A binder for this site on the DUF3168 domain-containing protein from Paenibacillus faced a mixed chemical problem. The largely helical surface offered small alanines and larger hydrophobic side chains to cover, but set them among acids and amides that are costly to strip of water. Every structure and binding effect described here was predicted by computation, not measured.

Target sequence: MSVIDDMVEIEAYIKALFPAAITGKQVIDEQPPANSFYIRMLNEDRETETRYHFRIDRTYQIVHFAERPDTVLANMQTIGDAVYQNEHIGPIRINGFSVSQPTMTENDLFVIIGILDTSIRQARAQETYPKINHIGVRRI

Starting nanobody: QVQLQESGGGLVQPGGSLRLSCAASGSGFSSYYFGWYRQPPGKQREWVATIVGDTFKRYADSVKGRFAISRDNAKNTVYLQMNDLKPEDTAVYYCNAHRRRDESWGQGTQVTVSS

Residues are numbered sequentially along each chain, without an antibody numbering scheme. Each step edited the baseline, the best nanobody so far.

## Step 1: Positions 53 and 98

The edits were leucine in place of Gly53 in CDR2 and asparagine in place of His98 in CDR3. The glycine had grazed target Asn86, while the histidine lay against target Ala12 and Ala16 and hydrogen-bonded to the Ala12 backbone. The variant came out far behind in the prediction, with no reliable binding geometry. Crowding by leucine or poorer coverage by asparagine could have been responsible.

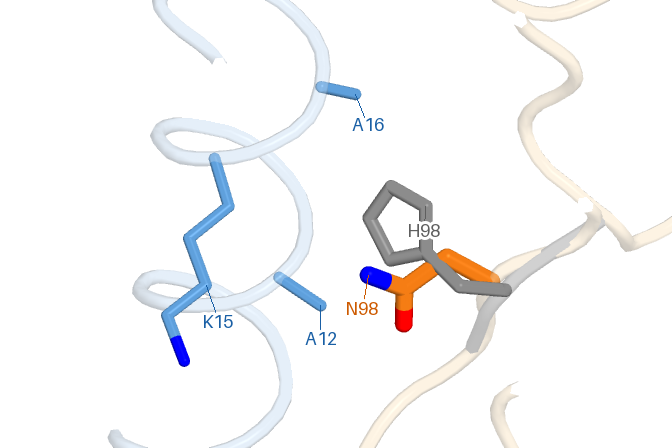
Asparagine in place of His98 near target Ala12, Lys15 and Ala16, with the old side chain gray, the new one orange and target residues blue. Only one of the repeated predictions is pictured each time, with dashes for its possible hydrogen bonds; some don't hold up in repeat predictions, and the text doesn't count them.

## Step 2: Positions 33 and 58

This step put aspartate in place of Tyr33 in CDR1 and tyrosine in place of Arg58 in CDR2. Tyr33 had covered target Ala12, Tyr13 and Ala16. Arg58 had touched target Leu17, Phe18 and Thr78 and hydrogen-bonded to the Leu17 backbone. The pair was predicted to bind much worse, and its placement was uncertain. Burying a carboxylate on a nonpolar patch was one plausible cost.

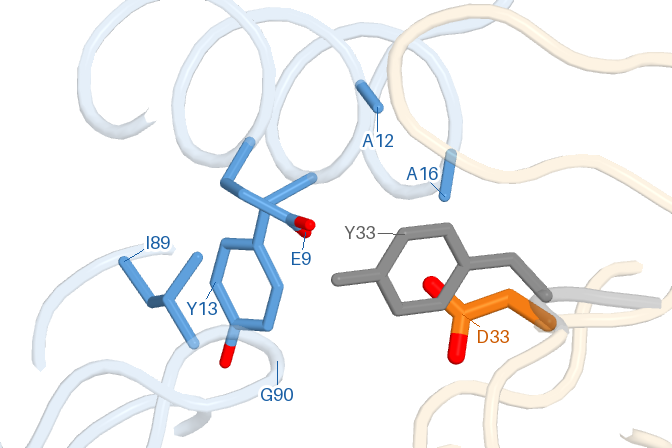
Aspartate in place of Tyr33, laid onto the earlier pose near target Ala12, Tyr13 and Ala16.

## Step 3: Positions 33 and 50

Histidine in place of Tyr33, the ring over the target alanines, accompanied valine in place of Thr50, a CDR2 residue that had touched target Ala16 and hydrogen-bonded to its backbone. The design underperformed in silico.

His33 kept target Tyr13 and Ala16 but missed Ala12, and Val50, lacking a hydroxyl, only brushed Ala16 and Pro19. Binder His98 lost its backbone bond but reached target Lys15, while binder Val52 and Thr55 gained hydrogen bonds to target Asn86. The gains apparently did not cover the losses.

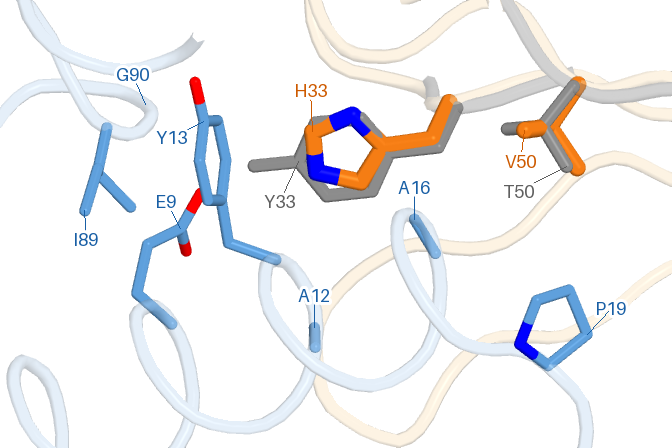
Histidine in place of Tyr33 and valine in place of Thr50, near target Ala12, Tyr13, Ala16 and Pro19.

## Step 4: Position 58

Lysine in place of Arg58 kept the positive charge beside target Leu17, Phe18 and Thr78. It was predicted to bind worse. The backbone hydrogen bond survived, but packing against Leu17 did not, and binder Val52 lost target Ala16 and Leu17. Arginine's broad, flat end probably offered a fit that charge alone could not.

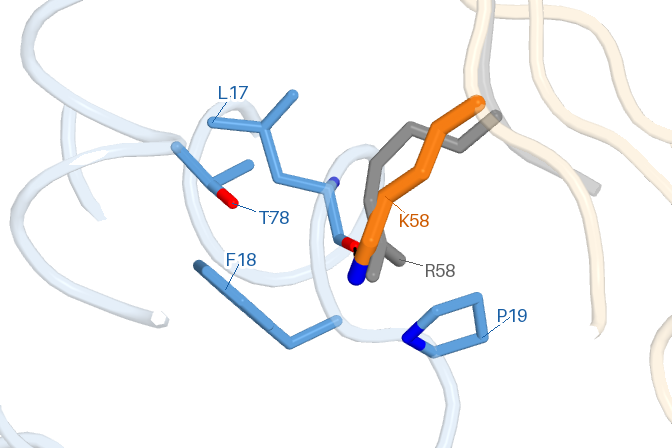
Lysine in place of Arg58, near target Leu17, Phe18 and Thr78.

## Step 5: Position 56

The single edit was histidine in place of Phe56, whose CDR2 ring had rested on target Leu17, Thr78, Asp81 and Ala82. In silico it underperformed badly, yielding no dependable pose. A smaller, more polar ring likely suited the leucine and alanine poorly.

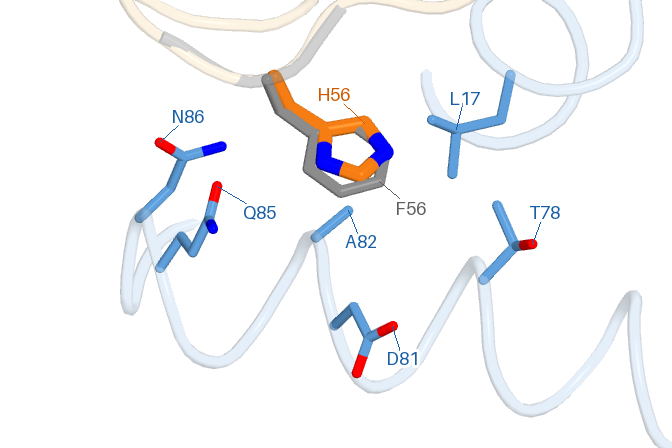
Histidine in place of Phe56, near target Leu17, Thr78, Asp81 and Ala82.

## Step 6: Position 33

Glycine in place of Tyr33 removed the side chain covering target Ala12, Tyr13 and Ala16. The prediction put it far behind and could not settle on a complex. This suggested that the tyrosine supplied important packing, although glycine may also have loosened the loop.

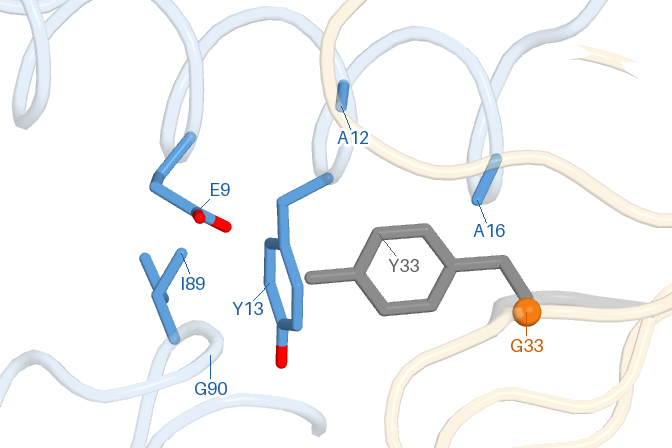
Glycine in place of Tyr33, laid onto the earlier pose near target Ala12, Tyr13 and Ala16.

## Step 7: Positions 33 and 100

Phenylalanine in place of Tyr33 took the hydroxyl off that same ring. With it came valine in place of Arg100, which had reached from CDR3 to target Val8 and formed salt bridges with Asp5 and Glu9. Predicted binding was far worse, with no trustworthy arrangement from which to tell the two effects apart.

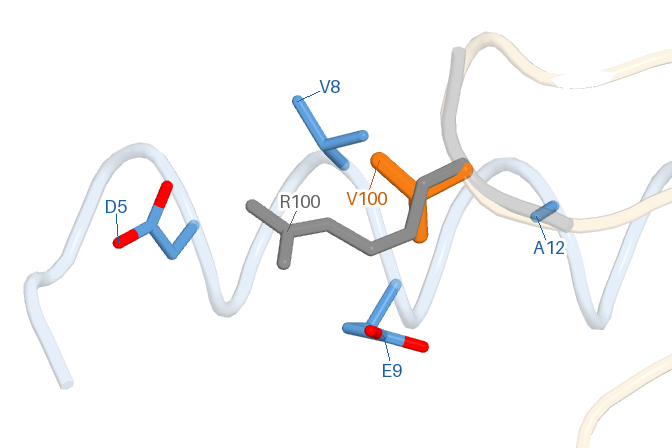
Valine in place of Arg100, laid onto the earlier pose near target Asp5, Val8 and Glu9.

## Step 8: Positions 98 and 99

CDR3 received leucine in place of His98, the neighbor of target Ala12 and Ala16, and alanine in place of Arg99, which had paired with target Glu9. This design came out ahead in the prediction, and both edits entered the baseline.

Leu98 packed against target Ala12, Lys15 and Ala16, while Ala99 just grazed Ala12. Framework Tyr37 gained target Pro19, and binder Val52 lost target Ala16. Nonpolar packing may have outweighed the lost hydrogen bond and salt bridge, though neither edit was tested alone.

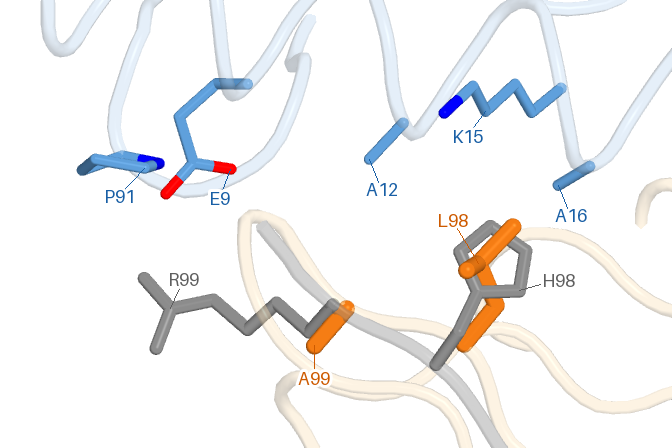
Leucine in place of His98 and alanine in place of Arg99, near target Glu9, Ala12, Lys15 and Ala16.

## Step 9: Positions 33 and 98

Next came leucine in place of Tyr33 and arginine in place of Leu98. Both old residues had touched target Ala12 and Ala16, with the tyrosine also on Tyr13 and the leucine on Lys15. The variant underperformed heavily in silico and lacked a credible pose. Losing the ring, or bringing positive charge near target Lys15, might have explained it.

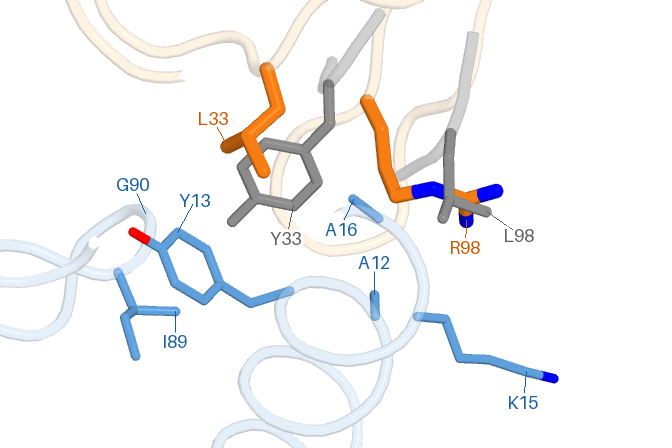
Leucine in place of Tyr33 and arginine in place of Leu98, near target Ala12, Tyr13, Lys15 and Ala16.

## Step 10: Position 52

Isoleucine in place of Val52 enlarged a CDR2 residue that had touched target Tyr13 and Leu17 and made a backbone hydrogen bond to Asn86. The two came out about level in the prediction, so valine stayed. Isoleucine kept the packing without the hydrogen bond, and its extra carbon seemed to add little.

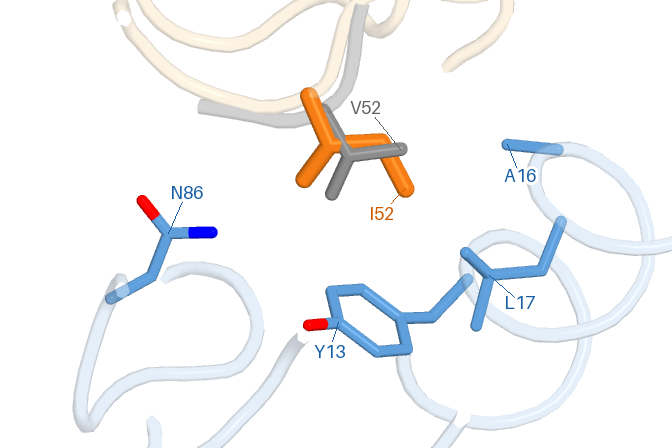
Isoleucine in place of Val52, near target Tyr13, Leu17 and Asn86.

## Step 11: Position 33

Tryptophan in place of Tyr33 set a larger ring over target Ala12, Tyr13 and Ala16. It was predicted to bind far worse. It nevertheless kept those contacts and added target Ile89, while binder Val52 regained target Ala16 and binder Tyr37 lost target Pro19. The contacts did not account for so large a drop.

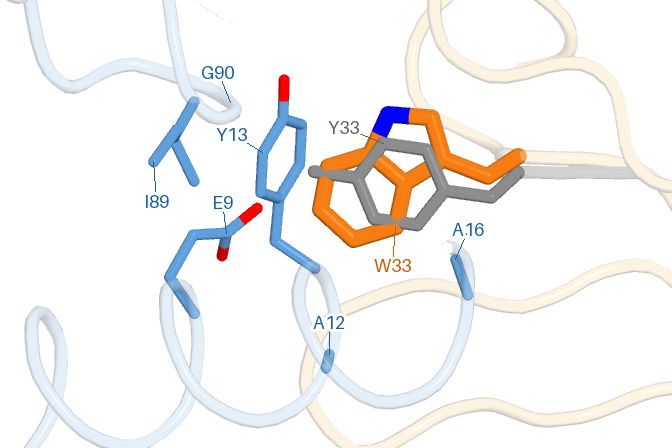
Tryptophan in place of Tyr33, near target Ala12, Tyr13, Ala16 and Ile89.

## Step 12: Positions 33 and 56

This step combined valine in place of Tyr33 with aspartate in place of Phe56. The tyrosine had covered target Ala12, Tyr13 and Ala16, and the phenylalanine spanned target Leu17, Thr78, Asp81, Ala82 and now Gln85. The result fell far behind in the prediction, with no well-defined complex. Two aromatic surfaces were gone, and the new acid may have repelled target Asp81.

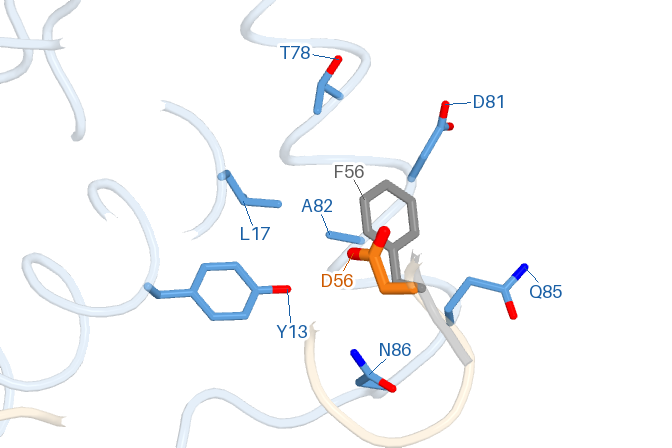
Aspartate in place of Phe56, laid onto the earlier pose near target Leu17, Thr78, Asp81 and Ala82.

## Step 13: Positions 52 and 101

Alanine in place of Val52 shortened the side chain against target Tyr13 and Leu17. Methionine in place of Arg101 neutralized a CDR3 residue that had touched target Val8 and formed a salt bridge with Asp5. Together they greatly underperformed in silico, leaving the docking uncertain. Either lost packing or lost charge pairing could have mattered.

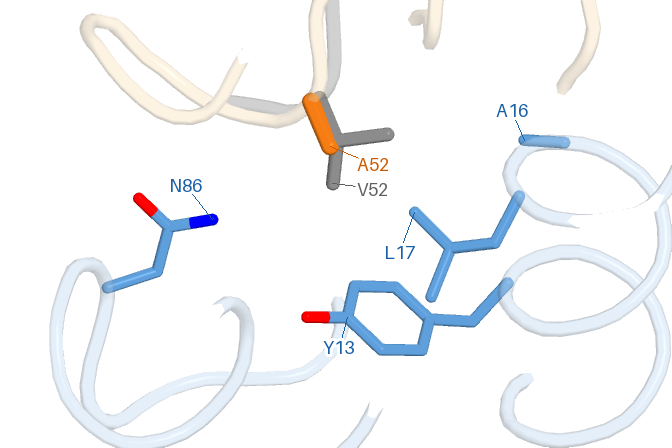
Alanine in place of Val52, near target Tyr13, Leu17 and Asn86.

## Step 14: Positions 98 and 100

The edits were valine in place of Leu98, which had lain on target Ala12, Lys15 and Ala16, and glutamate in place of Arg100, the partner of target Asp5 and Glu9. This variant was predicted to bind much worse and could not be placed reliably. Glutamate probably faced repulsion from the acids, and valine may have lacked reach.

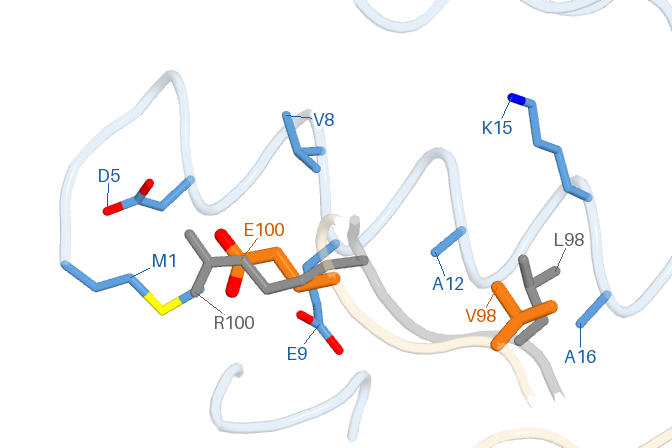
Valine in place of Leu98 and glutamate in place of Arg100, near target Asp5, Glu9, Ala12 and Ala16.

## Step 15: Position 100

Glycine in place of Arg100 deleted the side chain that had touched target Val8 and bridged to Asp5 and Glu9. It outperformed the baseline in silico and was carried forward.

Gly100 only skimmed target Val8, Glu9 and Ala12, so the contacts did not explain the gain. Exposed salt bridges often contribute little once desolvation is paid for, and glycine may have let the loop settle more comfortably.

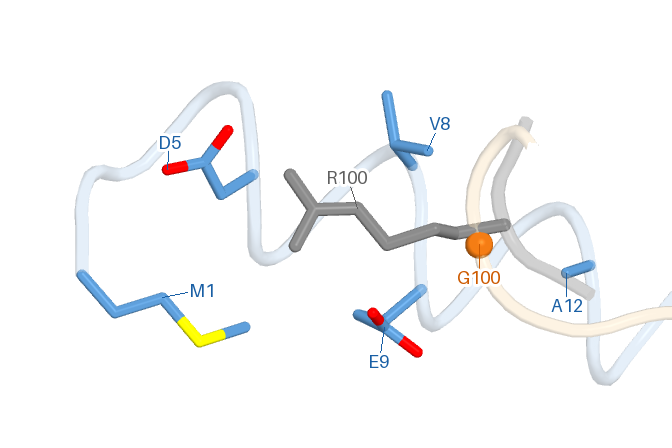
Glycine in place of Arg100, near target Asp5, Val8, Glu9 and Ala12.

## Step 16: Positions 55 and 98

Tyrosine in place of Thr55 changed a CDR2 residue hydrogen-bonded to target Gln85, and glutamate in place of Leu98 changed the cover over target Ala12, Lys15 and Ala16. The pair came out far behind in the prediction, without a convincing pose. Tyrosine may have been too bulky, or glutamate too polar for the alanines despite the nearby lysine.

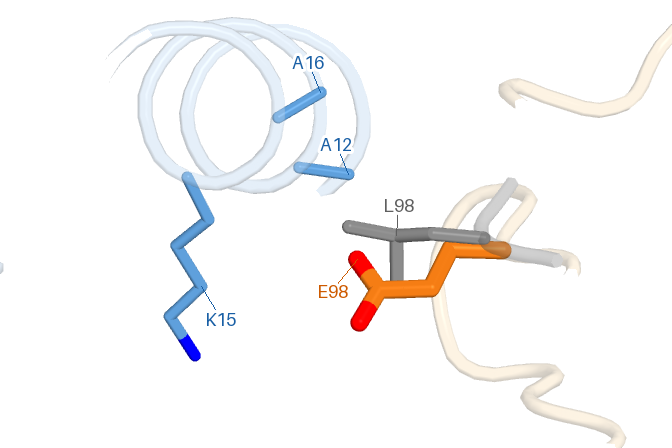
Glutamate in place of Leu98, near target Ala12, Lys15 and Ala16.

## Step 17: Position 33

Phenylalanine in place of Tyr33 was tested alone, at the contact with target Ala12, Tyr13 and Ala16. It was predicted to bind far worse, although it touched the same residues. The hydroxyl therefore appeared to matter, but no modelled hydrogen bond showed why.

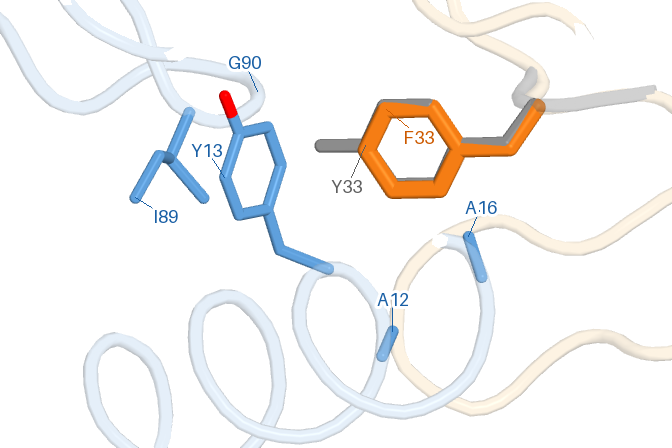
Phenylalanine in place of Tyr33, near target Ala12, Tyr13 and Ala16.

The best design overall came from step 15 and carried Leu98, Ala99 and Gly100. It came out far ahead of the start in the prediction, with moderate confidence in its interface.

Final nanobody: QVQLQESGGGLVQPGGSLRLSCAASGSGFSSYYFGWYRQPPGKQREWVATIVGDTFKRYADSVKGRFAISRDNAKNTVYLQMNDLKPEDTAVYYCNALAGRDESWGQGTQVTVSS

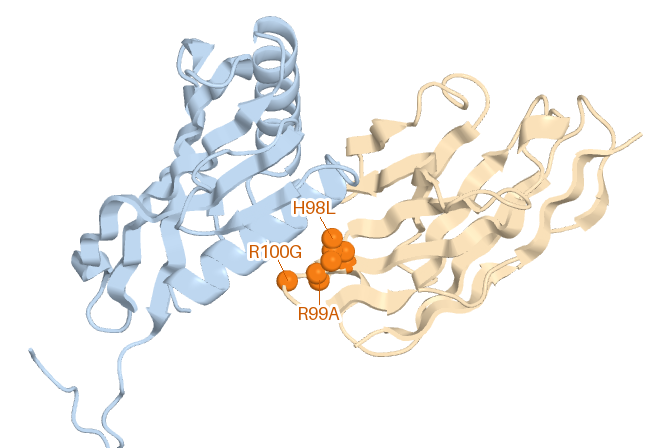
The final complex, with the target pale blue, the binder pale orange and side chains that differ from the start as orange spheres.

The predictions favored close coverage of target Ala12, Tyr13 and Ala16, with tyrosine specifically at binder position 33 and leucine, alongside a small Ala99, at 98. Around target Leu17 they favored a nonpolar ring at 56, arginine over lysine at 58, and valine or isoleucine at 52. The best model also kept hydrogen bonds from binder Thr50 to the target Ala16 backbone and from Thr55 to target Gln85, while framework Tyr37 and Trp47 covered target Pro19.

At the acidic edge, the predictions preferred glycine to arginine at binder position 100, with Arg101 still pairing with target Asp5. They argued against replacing Tyr33, making position 56 polar, or adding salt bridges for their own sake. Acids at binder positions 33, 56, 98 and 100 also looked best avoided, although each was tested only alongside another edit.